Q: The target is a blue (type 1) copper domain-containing protein from Bdellovibrionota: MNRLFVLALFSAFSVSTHAKTVNMVQAAKAFLGDITDEQASVAYDDPTIEEENKVSELKLKVGDKIKFMNRDEVSHNVSAIESKKKLFDVALQEPGAKNDREIELKQKGTFEVQCAIHPKMKIKLVVE

The starting nanobody, numbered sequentially along its chain, is: EVQLVESGGGLVQAGGSLRLSCVASGILVSETPLAWYRQPPGNERDWVATIRRENTYDADSVKGRFTVSRDNAKNTLYLQMNSLEPEDTATYYCWDFRNKIWGQGTLVTVSS

Modelled complex:
Amino acid sequence: MNRLFVLALFSAFSVSTHAKTVNMVQAAKAFLGDITDEQASVAYDDPTIEEENKVSELKLKVGDKIKFMNRDEVSHNVSAIESKKKLFDVALQEPGAKNDREIELKQKGTFEVQCAIHPKMKIKLVVE
Amino acid sequence: EVQLVESGGGLVQAGGSLRLSCVASGILVSETPLAWYRQPPGNERDWVATIRRENTYDADSVKGRFTVSRDNAKNTLYLQMNSLEPEDTATYYCWDFRNKIWGQGTLVTVSS
Repeated sequence: MNRLFVLALFSAFSVSTHAKTVNMVQAAKAFLGDITDEQASVAYDDPTIEEENKVSELKLKVGDKIKFMNRDEVSHNVSAIESKKKLFDVALQEPGAKNDREIELKQKGTFEVQCAIHPKMKIKLVVE
Repeated sequence: EVQLVESGGGLVQAGGSLRLSCVASGILVSETPLAWYRQPPGNERDWVATIRRENTYDADSVKGRFTVSRDNAKNTLYLQMNSLEPEDTATYYCWDFRNKIWGQGTLVTVSS
């Protein structure tokens, strides 16, 4: 009886020896991970890009940065919450490159990153 | 039938400017995600810029020098290219993400 085990590779962003900036793209009411600016520019209109790049967890280090890029058609906010305390809050971000925002990670911990407007839109952020 | 026709390419000295046009038929440029790509001689096509609804997105290599825009009344996509460098020498293509259609391209040659 042959059973094919499909290893589902959930992409955690790799840990680097140098501080890095990771793109995080908001499209189709989802967080998409480490994708190119080209892919991000069309992610809303290409469900293959969304399907292949939706993430549930990021692992980063203190000193790393996240660049939030809203490439959806609606606004999103992005907040990180730990134990009912808000560690950062990216205010309502309208679509478009002019509204891209970087956040530097300054504290270790495990956070739920979410859009308050879209409750199913969330990921786990582990800062080591 | 969707067609994209590029024009405006030519020979220009480094530091110069050109504006490329992509005239569309069979789609509305106002409603269609469109892009410029370029293919340097002997190389693969590279993304240059995307326009989608009210927003534009640029490759790092052209940021601040190239501007994508459109004129909905003429159903035309533009690429304004300033501060041209020899590395910008390529055939430039218009791309329709939705219908997966390329234009025929327009050659830009930047001399040193």

A: All structures and binding effects here are computed, and only experiments could confirm them.

Q: What happens with asparagine in place of the binder's Thr32, isoleucine in place of Pro33 and aspartate in place of Tyr57?

A: This variant is predicted to bind better and becomes the parent. In CDR2, Tyr57 lies against the target's Ser41, Arg71, Gly96 and Ala97. Aspartate keeps the first two contacts and adds a salt bridge to Arg71, a plausible gain, though the substitutions are not tested separately. In CDR1, Ile33 rests on the target's Asp45 as proline does, while position 32 makes no lasting contact.

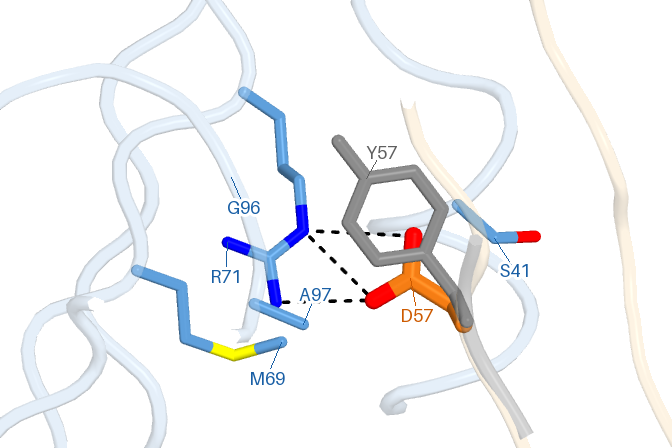
Aspartate (new, orange) in place of Tyr57 (old, gray), with the target's Ser41, Arg71, Gly96 and Ala97 in blue. Dashes in these pictures mark polar contacts in a single prediction; only those that persist from model to model count as bonds in the text.

Q: And asparagine in place of Glu31, lysine in place of Arg53 and histidine in place of Phe97?

A: The calculation favors these, and all three carry forward. In CDR3, histidine keeps phenylalanine's packing on the target's Val42 and hydrogen-bonds to its Asp46, which a phenyl ring cannot do. That may explain the improvement, since Lys53 simply preserves a salt bridge to the target's Glu73 and position 31 has no steady partner.

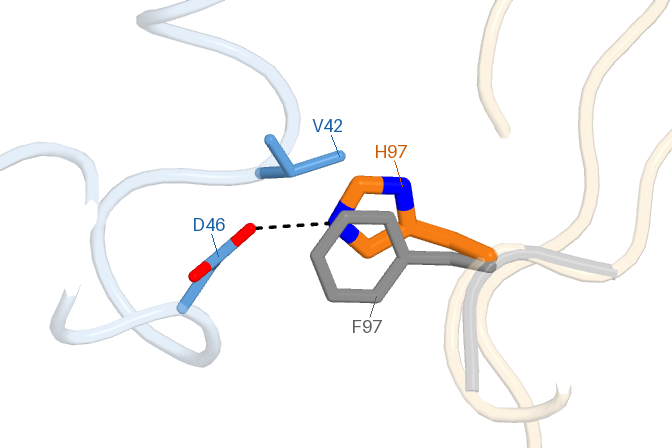
Histidine in place of Phe97, with the target's Val42 and Asp46.

Q: What about tyrosine in place of both Thr50 and Arg52?

A: Predicted binding is far worse, and no reliable complex emerges. In the parent's CDR2, Thr50 hydrogen-bonds to the target's Ser41, while Arg52 lies against its Tyr44 and forms salt bridges with its Asp45 and Glu73. The tyrosines probably crowd the first site and cannot supply the charge for the second.

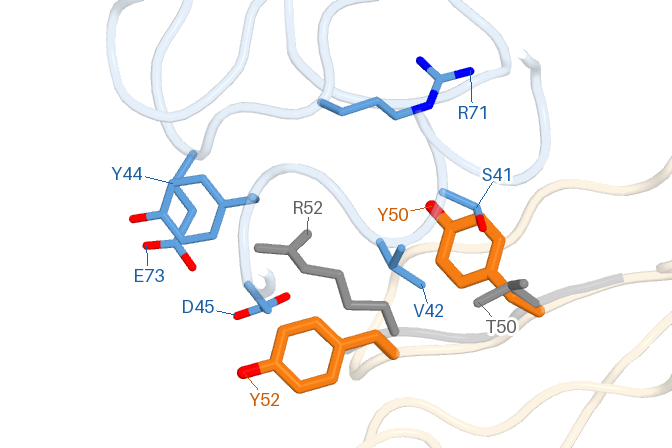
Tyrosine in place of Thr50 and Arg52, overlaid on the parent's pose near the target's Ser41, Asp45 and Glu73.

Q: How does the parent fare with glycine in place of Arg52, leucine in place of Asn55 and glutamate in place of Asp57?

A: It is predicted to bind much worse. Gly52 only grazes the target's Asp45, and both Arg52 and Lys53 lose their salt bridges. Leu55 trades a hydrogen bond to the target's Ala97 backbone for packing on its Tyr44. Glu57 still pairs with the target's Arg71, so the lost polar contacts elsewhere seem likelier causes.

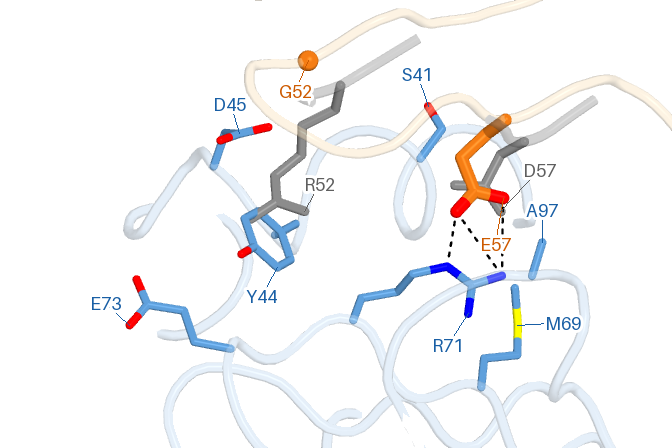
Glycine in place of Arg52 and glutamate in place of Asp57, with the target's Asp45, Arg71 and Glu73.

Q: Suppose there is aspartate in place of Arg52 and tryptophan in place of Asp57?

A: The calculation strongly disfavors this pair, and the binder's placement is uncertain. Asp52 would bring negative charge to the target's acidic Asp45 and Glu73, and bulky, neutral Trp57 cannot form a salt bridge with its Arg71.

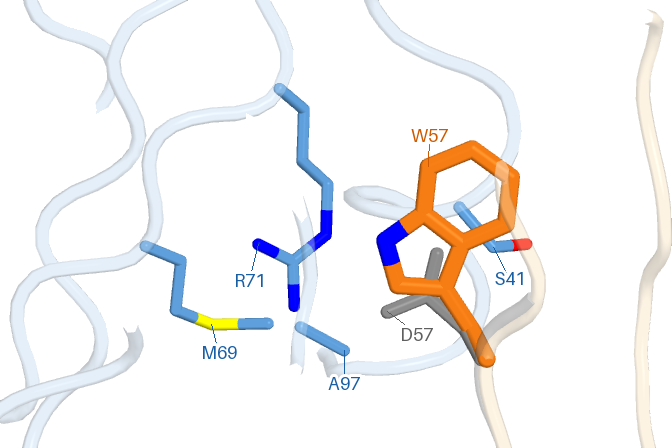
Tryptophan in place of Asp57, overlaid on the parent's pose near the target's Ser41 and Arg71.

Q: What of histidine in place of Arg52 with glutamate in place of Asp57?

A: This variant is predicted to bind far worse. Histidine still touches the target's Tyr44 but, being shorter and mostly neutral, makes neither of arginine's salt bridges. Glu57 keeps the target's Arg71 yet approaches its like-charged Asp100. The binder's Lys53 salt bridge and His97 hydrogen bond also disappear, and extra packing by its Ile33 and Trp47 apparently cannot compensate.

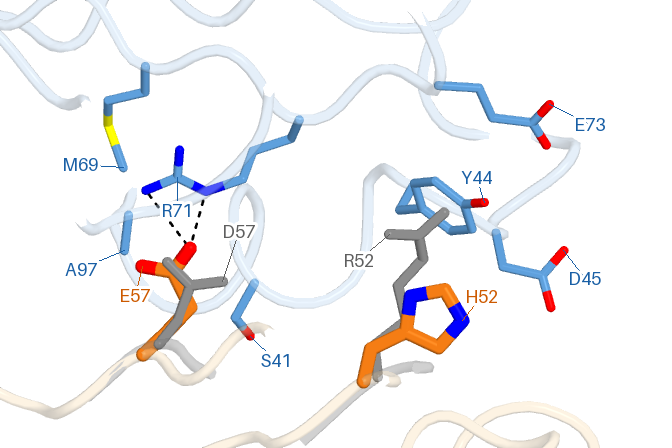
Histidine in place of Arg52 and glutamate in place of Asp57, with the target's Tyr44, Asp45 and Arg71.

Q: How about isoleucine in place of Thr56, glutamate in place of Asp57 and methionine in place of His97?

A: They are disfavored by the calculation. Met97 packs against the target's Val42 and Asp45 but gives up the hydrogen bond to its Asp46, and the binder's Lys53 loses its salt bridge. Either loss could matter. Glu57 retains the pairing with the target's Arg71, and position 56 only brushes the target's Ala97, before and after.

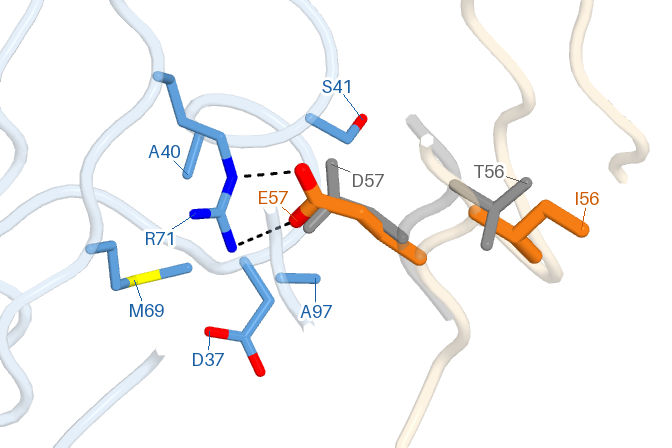
Isoleucine in place of Thr56 and glutamate in place of Asp57, with the target's Ser41, Arg71 and Ala97.

Q: And alanine in place of Ile33, leucine in place of Asn55 and tyrosine in place of Asp57?

A: Worse binding is predicted. The small Ala33 hardly reaches the target's Asp45. Leu55 settles against the target's Pro95 and Gly96 without asparagine's backbone hydrogen bond, and Tyr57 regains its broad packing at the cost of the salt bridge. Here, added nonpolar contact seems a poor exchange for specific polar bonds.

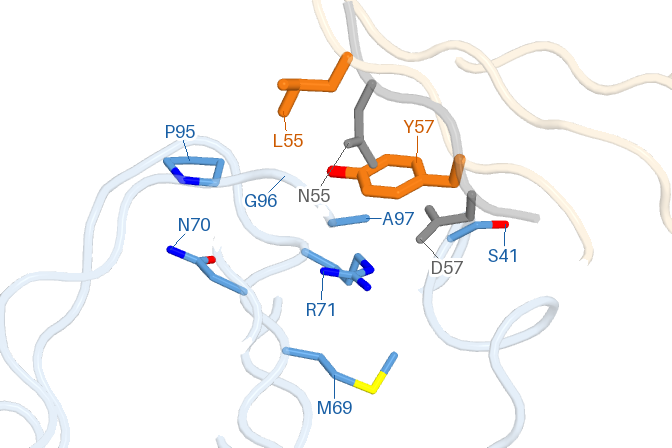
Leucine in place of Asn55 and tyrosine in place of Asp57, with the target's Arg71, Pro95, Gly96 and Ala97.

Q: What happens with threonine in place of Leu28 and tyrosine in place of Asp58?

A: The variant is predicted to bind better and becomes the parent. The contacts do not readily explain it. Position 28 in CDR1 has no steady partner, Tyr58 in CDR2 only skims the target's Asp37, and the binder's Lys63 now sits near the target's like-charged Lys67. Removing a negative charge near an acidic surface might help.

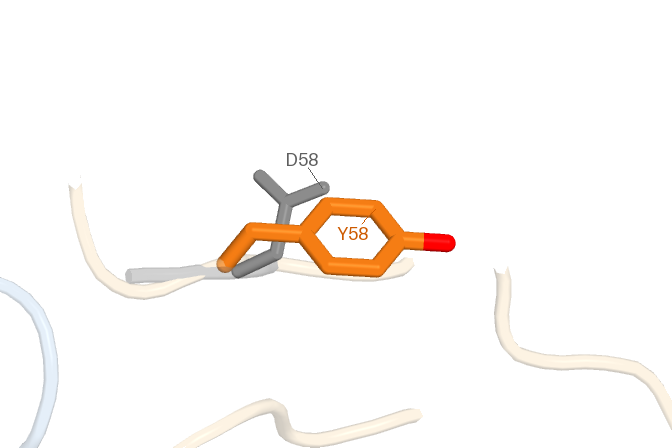
Tyrosine in place of Asp58, with no target residue close enough to be drawn.

Q: What about threonine in place of Arg52, glycine in place of Asn55 and glutamate in place of Asp57?

A: The calculation heavily disfavors them and finds no dependable binding arrangement. Threonine lacks the length and charge to bridge the target's Asp45 and Glu73, and glycine has no side chain to bond with its Ala97 backbone. Both losses probably contribute, even though position 57 stays acidic.

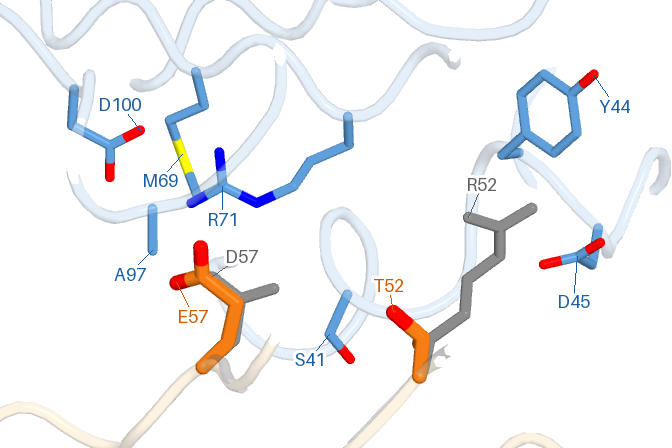
Threonine in place of Arg52 and glutamate in place of Asp57, overlaid on the parent's pose near the target's Asp45 and Arg71.

Q: And histidine in place of Arg52, isoleucine in place of Asn55 and arginine in place of Tyr58?

A: Much worse binding is predicted, with no trustworthy pose. The binder presumably loses Arg52's salt bridges and Asn55's hydrogen bond. An arginine at position 58, at the edge of the interface, does not rescue it, suggesting that the location of the positive charge matters.

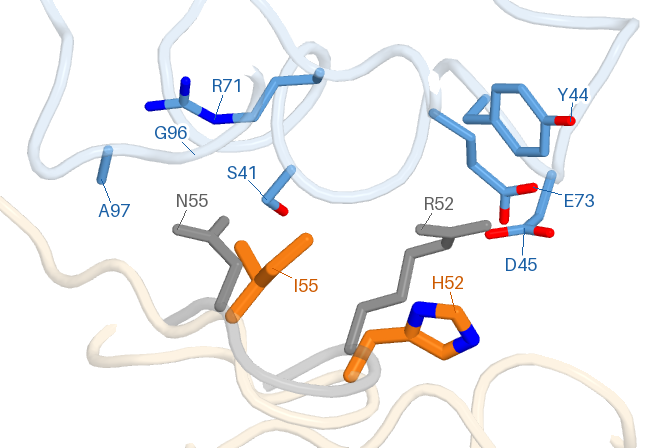
Histidine in place of Arg52 and isoleucine in place of Asn55, overlaid on the parent's pose near the target's Asp45, Glu73 and Ala97.

Q: How do glutamine in place of Arg52 and valine in place of Asn55 fare?

A: They are strongly disfavored, and the calculation cannot place the binder with confidence. Glutamine is polar but uncharged, so it cannot reproduce the salt bridges to the target's Asp45 and Glu73. Valine's side chain offers no hydrogen bond to the target's Ala97.

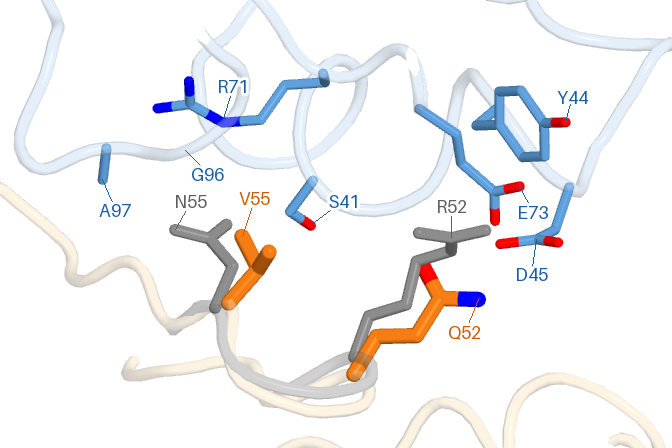
Glutamine in place of Arg52 and valine in place of Asn55, overlaid on the parent's pose near the target's Asp45, Glu73 and Ala97.

Q: What about phenylalanine in place of both Asn55 and Thr56, with asparagine in place of Tyr58?

A: This variant is predicted to bind worse. Phe55 lies on the target's Pro95 and Gly96 but forfeits the backbone hydrogen bond, a plausible cost. Phe56 makes only glancing contact, and Asn58 makes none that lasts. The binder's Arg52 gains a hydrogen bond to the target's Arg71 backbone while losing its packing on Asp45.

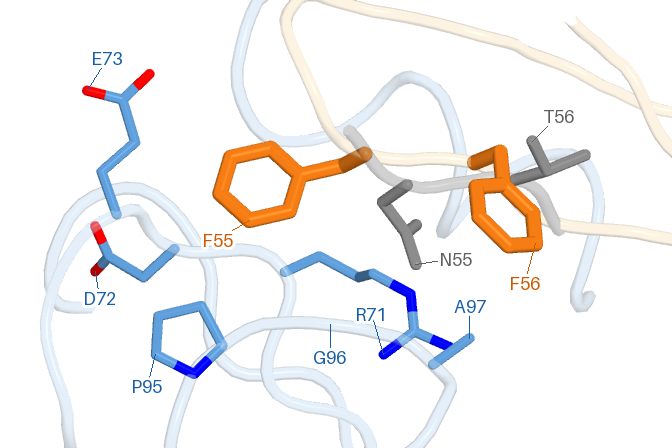
Phenylalanine in place of Asn55 and Thr56, with the target's Pro95, Gly96 and Ala97.

Q: Suppose there is threonine in place of both Ile33 and Asp57, and proline in place of Tyr58?

A: Predicted binding is far worse, with no convincing complex. Thr57 lacks the charge to pair with the target's Arg71, Thr33 offers less surface to its Asp45, and proline may distort the binder's backbone. Their separate effects are unknown.

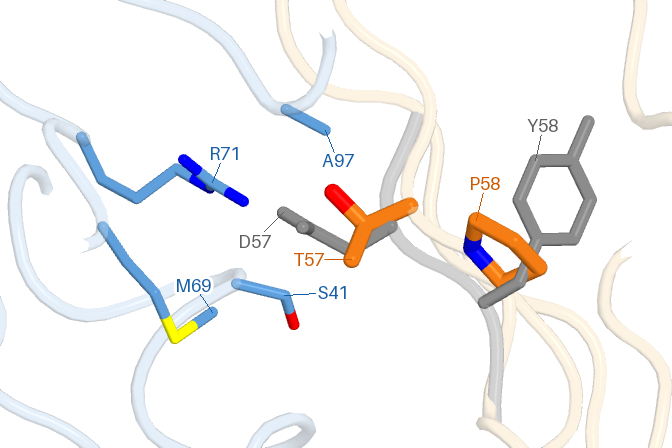
Threonine in place of Asp57 and proline in place of Tyr58, overlaid on the parent's pose near the target's Ser41 and Arg71.

Q: And serine in place of Thr50 with asparagine in place of Asp57?

A: The calculation strongly disfavors this variant and leaves its pose unresolved. Serine keeps a hydroxyl but drops a methyl group that may pack on the target's Ser41. Asparagine keeps aspartate's shape without the charge that attracts the target's Arg71. Either small change could be responsible.

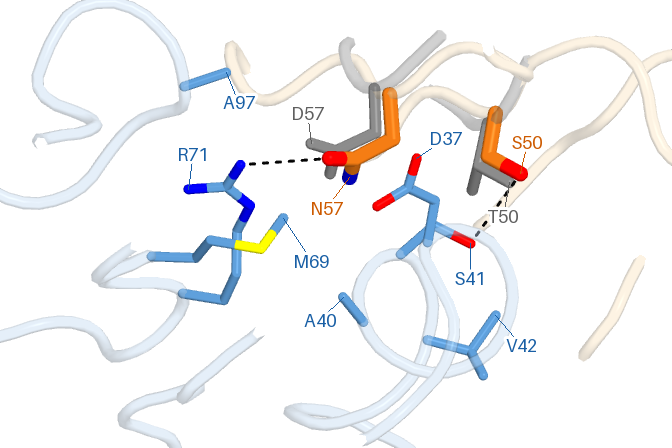
Serine in place of Thr50 and asparagine in place of Asp57, with the target's Ser41 and Arg71.

Q: What about valine in place of Ile33, arginine in place of Lys53 and serine in place of Asn55?

A: The variant is predicted to bind worse. Val33 and Arg53 preserve the contacts with the target's Asp45 and Glu73, respectively. However, the shorter Ser55 loses the hydrogen bond to the target's Ala97, and the binder's Arg52 no longer pairs with Glu73. Those two losses are the likeliest explanation.

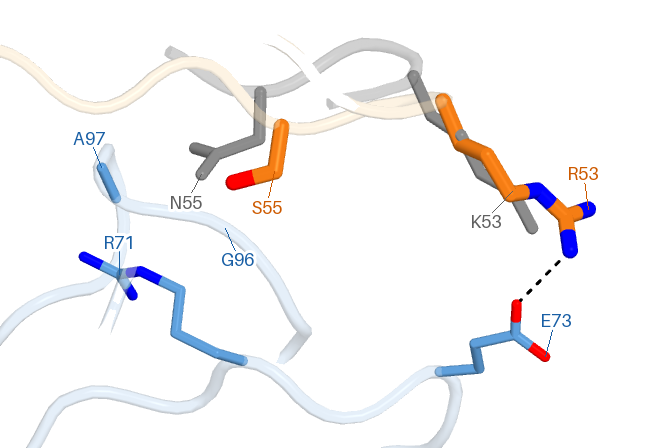
Arginine in place of Lys53 and serine in place of Asn55, with the target's Glu73, Gly96 and Ala97.

Q: Which design is best overall?

A: The parent carrying Thr28, Asn31, Asn32, Ile33, Lys53, Asp57, Tyr58 and His97 is predicted to bind far better than the start, with moderate confidence in its interface. Its sequence is: EVQLVESGGGLVQAGGSLRLSCVASGITVSNNILAWYRQPPGNERDWVATIRKENTDYADSVKGRFTVSRDNAKNTLYLQMNSLEPEDTATYYCWDHRNKIWGQGTLVTVSS

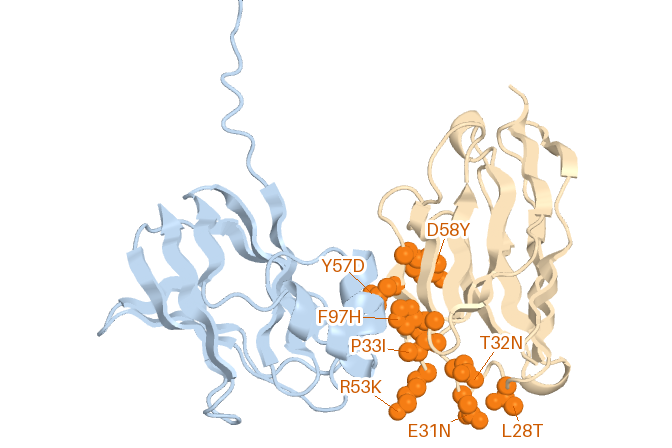
The final complex, with the target pale blue, the binder pale orange and side chains that differ from the start as orange spheres.

Q: What does this target want from a binder?

A: The predictions favor matched charges in CDR2: Arg52 for the target's Asp45 and Glu73, a positive residue at 53 for Glu73, and Asp57 for its Arg71. Every variant lacking Arg52 is predicted to bind far worse, although each also carries other substitutions.

They also favor hydrogen bonds from Thr50 to the target's Ser41, Asn55 to its Ala97 backbone and His97 to its Asp46, with Ile33 packing on its Asp45. The binder's framework Tyr37 and Trp47, never varied, cover the target's Glu38.

The calculations argue against removing the charges at 52 and 57, lengthening Asp57 to glutamate, or trading Asn55's hydrogen bond for hydrophobic bulk.